# A nanobody against a DUF2442 domain-containing protein

## The starting complex

The starting design was a 115-residue nanobody set against a DUF2442 domain-containing protein from a Myxococcales bacterium, at a site made largely of strands. Every structure and binding outcome described here was computed, not measured.

Target sequence: MTDEPLAPEQRDHQGRLMLHLSPSTDRYFLRRTGEKLELELGAEAKDRFTSPSDVFWDYVVRDQGLSLYWERESGLWLVAGDASDENEAQLRSLAPRLRQHLNPERTA

Starting nanobody: EVQLVESGGGLVQTGDSLRLSCAASGSTSGFYTEAWFRQAPGKQRELVARVSLTGRTSYADFAKVRFTISRDTAKQTVYLQMSSLRPEDTAVYYCAVYQSFKEYWGQGTQVTVSS

Predicted complex (target, then binder):
Amino acid sequence: MTDEPLAPEQRDHQGRLMLHLSPSTDRYFLRRTGEKLELELGAEAKDRFTSPSDVFWDYVVRDQGLSLYWERESGLWLVAGDASDENEAQLRSLAPRLRQHLNPERTA
Amino acid sequence: EVQLVESGGGLVQTGDSLRLSCAASGSTSGFYTEAWFRQAPGKQRELVARVSLTGRTSYADFAKVRFTISRDTAKQTVYLQMSSLRPEDTAVYYCAVYQSFKEYWGQGTQVTVSS
């Protein structure tokens, strides 16, 4: 378990927004986030890629793509499917809800 | 589709330095992550170093002090700078890219370190 602060937002090489969801590298957080997306937030699961160092789970939510991305160095991230303003707005709307889901004991 | 070509391998002496290059071509846009692996005869392929999607680097214990991975996005090339080479570093070195649900691997470049 880690109490590390979340990393600042960043963009990948293609300008796609990346928002940190959890600094924990425990794969449990990936599973919990995927469940929330699928069961409560209307996400349609697409392809998955899994390796010891990287996991990508792709989704479509309201006709826009996004990915859950886990990396061994910094934990769990939400990644926009493209660099459009609409996709970024969706990402910024979802990330706080997913962060709260992953850390429900955090006081407001 | 991504094609990867490693270069820079060869026969060197203990204590030498060597820089491996991994040039990518045919990719549509951006890489998610890049890594170097190695495989010595009769051994399992093992991670040497990686650059994650967030730009963070990580290294196997044997590489942490002696090796540096870097990325040149303008050339779509990833490098592995190896210093203080030892005979146990002898292996085929592979670069790998993980993009859009696919792994792409190069053909490998041989590094041989003589004592």

Residues are numbered sequentially along each chain, not by an antibody scheme. In CDR1, Y32 lay on target R16 and F56, and T33 hydrogen-bonded to target D54. In CDR2, R50 formed salt bridges with target D54 and E73, while S52, L53 and T54 gathered around target M18, Y69 and E71. CDR3 covered target D47, F49 and D58. Each mutant was made from the working design, the best up to that point, and compared with it.

## CDR2 and the surface around target E71

The first mutant was S52T/L53P. S52 had hydrogen-bonded to target E71, and L53 had packed against target D12, M18 and Y69, with a backbone hydrogen bond to Y69. The mutant was predicted to bind much more weakly and was dropped. It had no reliable pose. Proline lacks an amide hydrogen and restricts the backbone, so it may have disturbed the bond to Y69, though S52T could also have contributed.

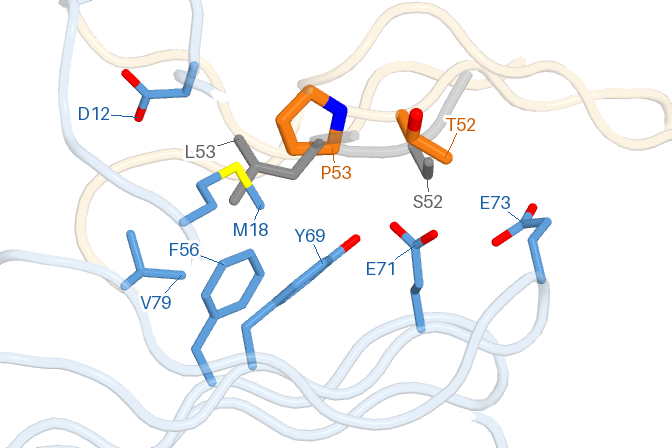
S52T/L53P near target M18, Y69 and E71, laid onto the earlier pose, with old side chains gray, new ones orange and target residues blue. The close-ups each come from a single predicted structure, whose polar contacts are dashed; the text goes by what most predictions agree on, which may be fewer bonds.

T33P/R56S replaced the threonine bonded to target D54 and an arginine resting on target E73 and S74. Computed binding was essentially unchanged, and the starting design was retained. P33 still packed on D54, without the hydrogen bond, and S56 touched E73 and bonded to target E71. Binder T54 lost its packing on target Q10. Neither original side chain seemed indispensable.

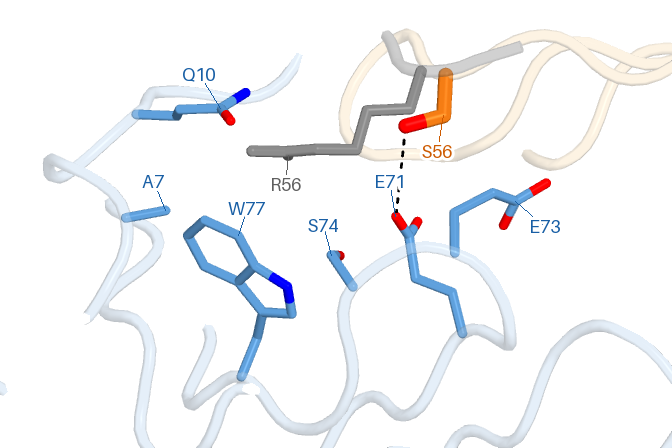
R56S beside target E71, E73 and S74.

L53V/T54I altered the leucine on target M18 and Y69 along with its neighbor. T54 had packed on target Q10, M18, E71 and W77, hydrogen-bonding to E71 and, through its backbone, to Q10. Computed binding fell sharply, and the pair was discarded. No dependable pose emerged. Valine has less reach than leucine, and isoleucine has no hydroxyl for E71; either could have mattered.

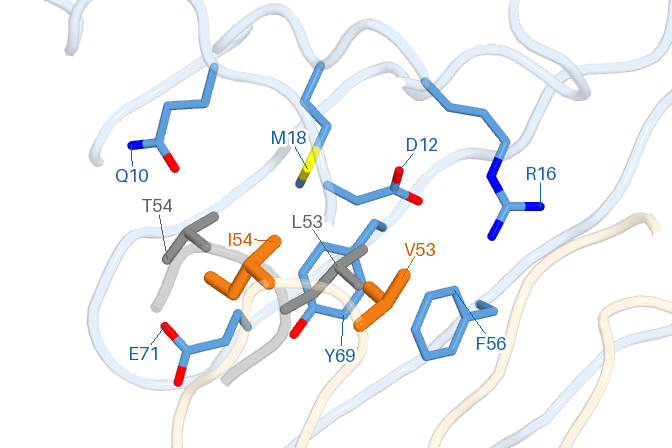
L53V/T54I among target Q10, M18, Y69 and E71.

L53M/T54R changed the same residues, again involving the contacts with target Y69, E71 and W77. It too was predicted to bind far more weakly and was set aside. Its placement was uncertain. Arginine might in principle pair with E71, but the space occupied by threonine may have been too small for it.

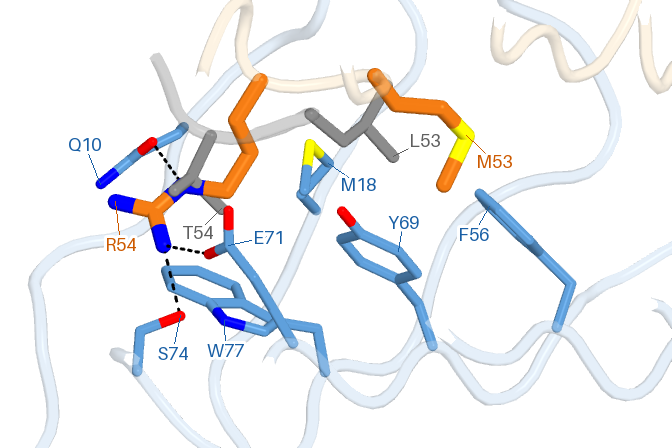
L53M/T54R with target M18, Y69, E71 and W77.

## CDR1 and its neighboring loops

In G30S/T57G, the glycine had only grazed target H13 and Q14, and the threonine target E73. Computed binding went down, so neither substitution was kept. The complex could not be modelled with confidence. Such faint contacts explain little, but removing one glycine and introducing another may have changed the loops' preferred shapes.

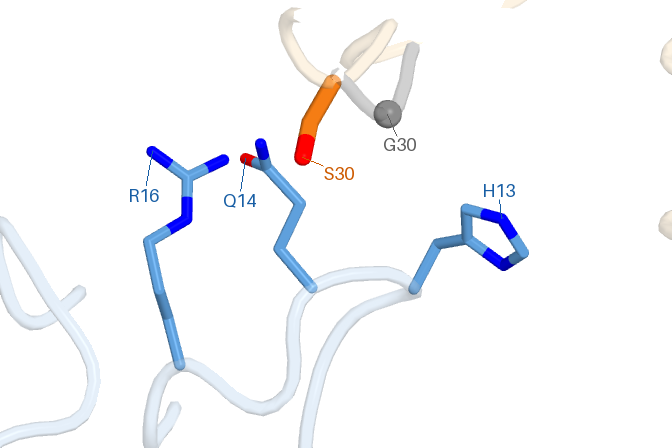
G30S near target H13, Q14 and R16, laid onto the earlier pose.

Y32I/L53Y exchanged the tyrosine that bonded to target R16 and packed on R16 and F56, plus the leucine on target D12, M18 and Y69. Predicted binding was far weaker, and the mutant was abandoned. No clear pose was found. Isoleucine offers neither ring nor hydroxyl, while tyrosine may have crowded the leucine's site.

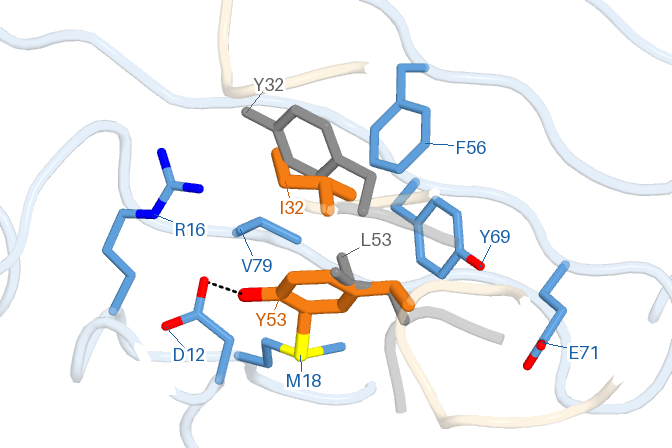
Y32I/L53Y amid target R16, M18, F56 and Y69.

T33G/F101I removed the side chain contacting target D54 and replaced the CDR3 ring lying on target D47 and D58. Computed binding dropped steeply, leaving the working design as it was. The pose was unresolved. Since proline had been tolerated at position 33, lost packing or added flexibility seemed likelier causes than the missing hydrogen bond.

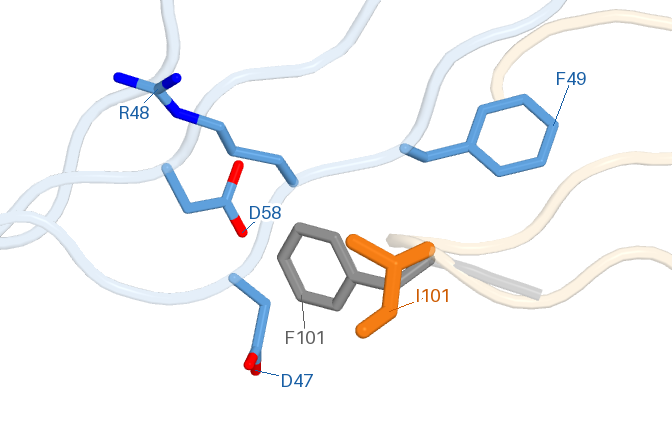
F101I by target D47, R48, F49 and D58, laid onto the earlier pose.

T54H/T57R substituted the threonine between target Q10, E71 and W77 and the one skimming target E73. This mutant was predicted to bind much more weakly and was not pursued. It lacked a convincing pose. Histidine, like isoleucine and arginine, may have fitted poorly at position 54, although the effect of T57R could not be separated.

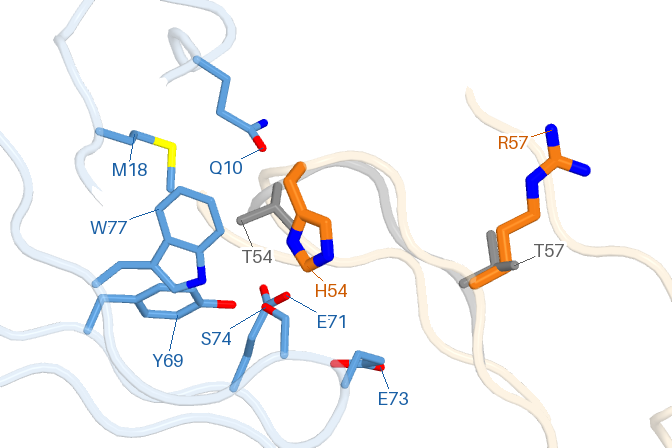
T54H/T57R near target Q10, E71, E73 and W77, laid onto the earlier pose.

G30P/T33A changed the glycine beside target H13 and Q14 and the threonine on target D54. Computed binding declined, and both were left behind. No trustworthy arrangement was obtained. Proline may have excluded a backbone shape open to glycine, and alanine offers little surface for packing.

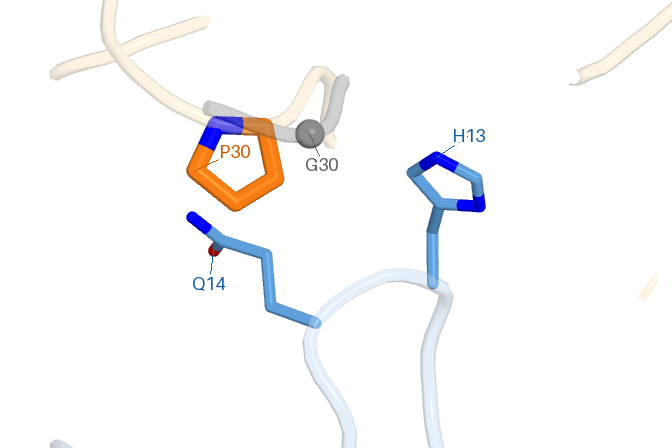
G30P next to target H13 and Q14, laid onto the earlier pose.

G30L/K102V combined another substitution of that glycine with one of a lysine that brushed target F49. The pair was predicted to bind more weakly and was not adopted. Again the pose was uncertain. Serine, proline and leucine at position 30 had all accompanied losses, suggesting a preference for glycine, though none was tested alone.

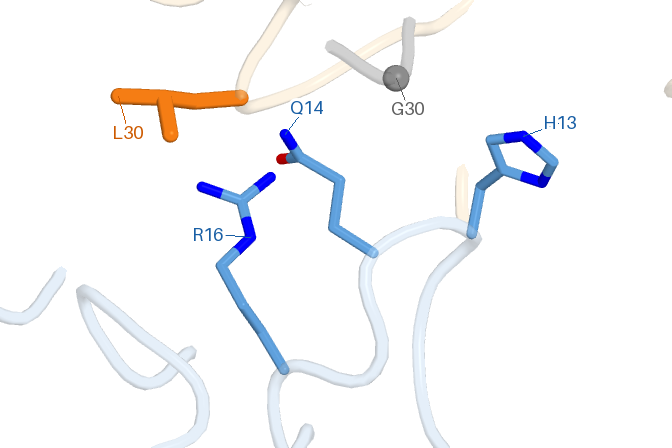
G30L near target H13, Q14 and R16, laid onto the earlier pose.

## Around target F49 and F56

F31P/Y98L replaced a phenylalanine with no steady target contact and a tyrosine packed on target F49. Computed binding rose greatly, and this became the working design. P31 packed on target R16, F56 and V79, while L98 kept the contact with F49. Y32 now reached target Q14, T33 reached F56, and R50 packed on target D54. T33 lost its hydrogen bond to D54, and F101 its packing on target D58. The compact proline may have seated CDR1 against nonpolar surface, but the gain belonged to the pair.

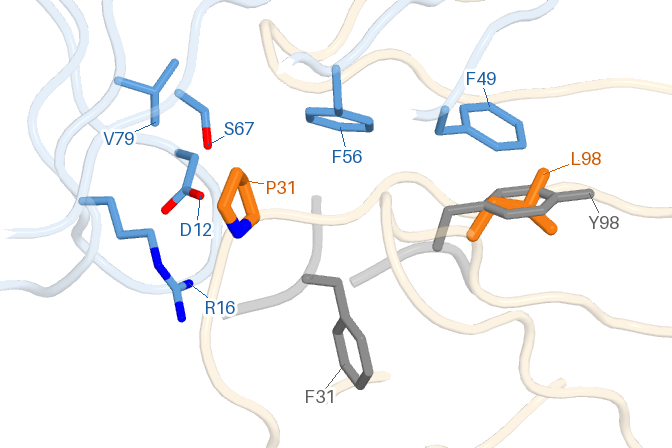
F31P/Y98L with target R16, F49, F56 and V79, the old binder laid onto the new pose.

Next came R56T/Q99S. In the working design, R56 formed a salt bridge with target E71 and lay on E73, while Q99 scarcely met target F49. The mutant was predicted to bind much more tightly, and both substitutions were carried forward. T56 kept only the E73 packing, and S99 lightly touched target F49 and F56. R50 gave up some contact with target S53 and D54. These contacts did not explain the gain, but the salt bridge was evidently dispensable.

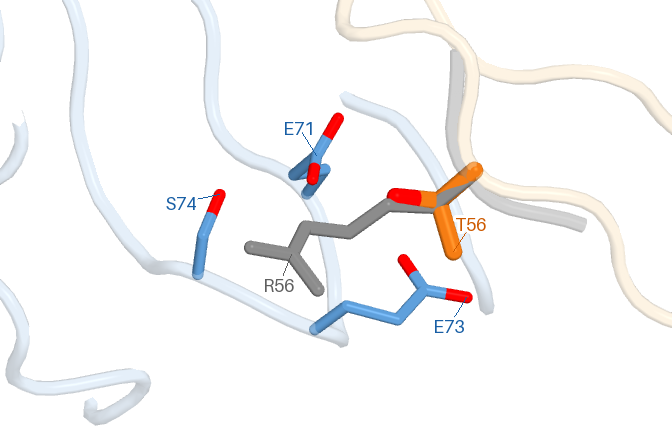
R56T alongside target E71, E73 and S74.

## Target D54 and the CDR1–CDR2 junction

R50I/T54S changed the arginine that bridged target D54 and E73 and bonded to the backbone of target S53, plus the threonine on target Q10, E71 and W77. Computed binding went down sharply, and the mutant was rejected. It had no well-defined pose. Isoleucine cannot balance those carboxylates, and serine keeps threonine's hydroxyl but lacks its methyl group, so either charge pairing or packing may have suffered.

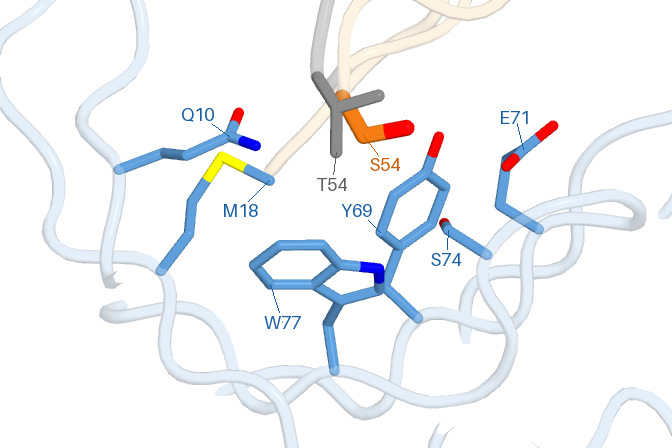
T54S among target Q10, E71 and W77.

In S29P/T33I, the serine had been in faint contact with target R16, and the threonine had packed on target F56. Predicted binding went up, making this the new working design. P29 remained peripheral, while I33 packed on both target D54 and F56. L53 also gained contact with F56, although T54 lost its backbone bond to target Q10. Isoleucine plausibly covered the aromatic ring better, and proline may have steadied the loop.

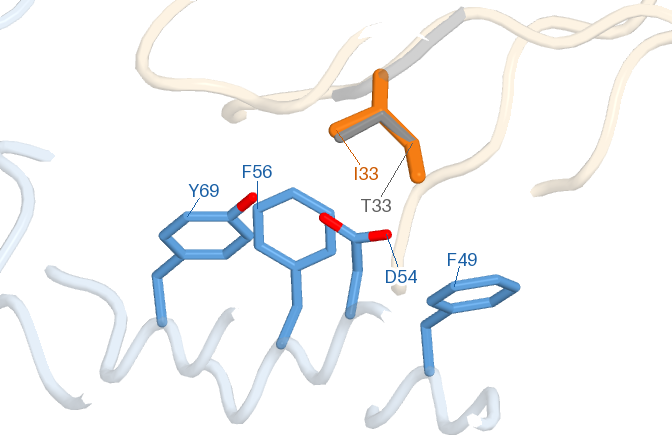
T33I beside target D54 and F56.

T28E/L53K replaced a threonine at the fringe of target R16 and the leucine, now packed on target D12, M18, F56, Y69 and V79. The mutant was predicted to bind far more weakly and was not retained. Yet K53 formed a salt bridge with D12 and a hydrogen bond to target Q14, and the E28 backbone also bonded to Q14. P29 and Y32 gained bonds to target R16 and H13, respectively. However, position 53 lost V79, P31 lost its packing on R16 and V79, and Y32 lost its bond to Q14. The new polar contacts apparently did not repay the lost packing and the likely cost of partly burying a charge.

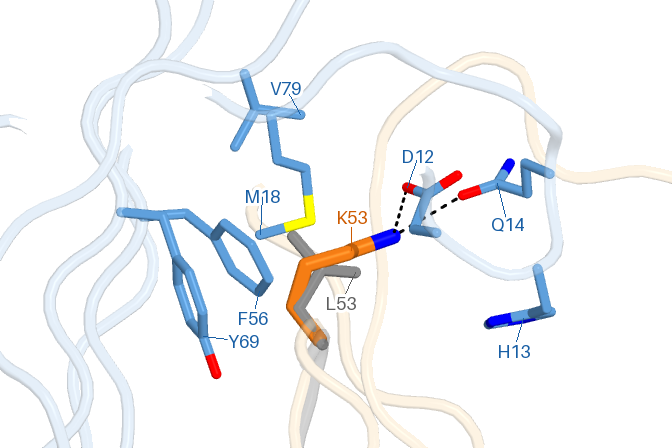
L53K among target D12, Q14, M18, F56 and V79.

P29F/T56S altered the proline skirting target R16 and the threonine on target E73. Computed binding held about level, and the working design stood. F29 hardly touched R16, S56 still packed on E73, and R50 regained packing on target S53. Both positions appeared tolerant.

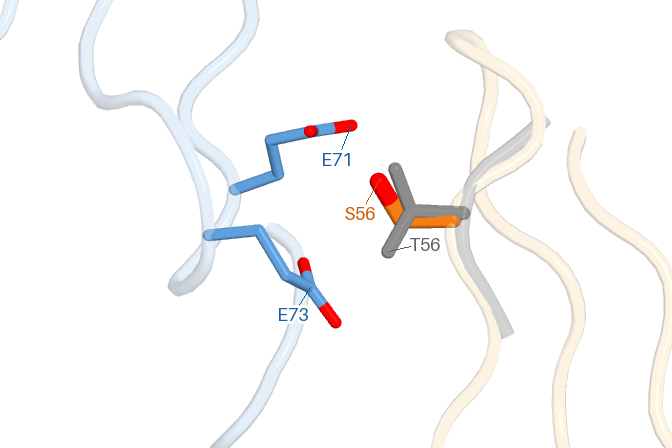
T56S near target E71 and E73.

## What the target asks of a binder

The best design carried S29P/F31P/T33I/R56T/Y98L/Q99S. It had a confidently modelled interface and was predicted to bind much more tightly than the start.

Final nanobody: EVQLVESGGGLVQTGDSLRLSCAASGSTPGPYIEAWFRQAPGKQRELVARVSLTGTTSYADFAKVRFTISRDTAKQTVYLQMSSLRPEDTAVYYCAVLSSFKEYWGQGTQVTVSS

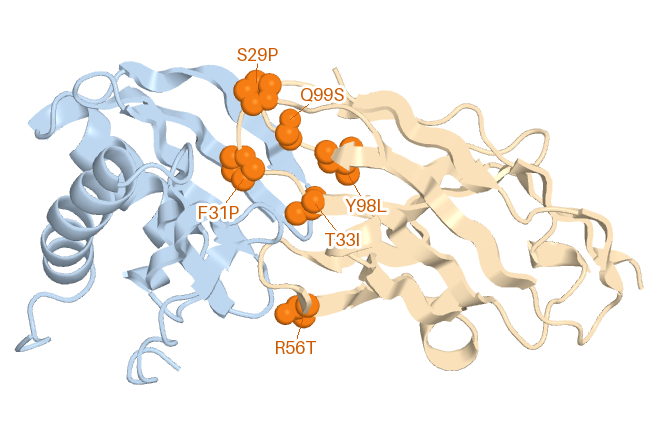
The final complex, with the target pale blue, the binder pale orange and side chains that differ from the start as orange spheres.

With the caution that substitutions were only tested in pairs, the predictions favored nonpolar side chains over the patch formed by target M18, F56, Y69 and V79, supplied by binder P31, I33 and L53. They favored polar partners around it: R50 for target D54 and E73, the small hydroxyl-bearing S52 and T54 for target E71, and Y32 for target H13 and Q14. G30 bonded to target R16 through its backbone. In CDR3, L98 sufficed to cover target F49, and S100 bonded to target D58. Binder positions 29 and 56 allowed more variety.

The predictions argued against replacing G30, L53 or T54, even conservatively, and mutants that stripped away the R50 charge, the Y32 ring or most of the side chain at position 33 also fared poorly. They gave no support to trading close nonpolar packing for an extra salt bridge.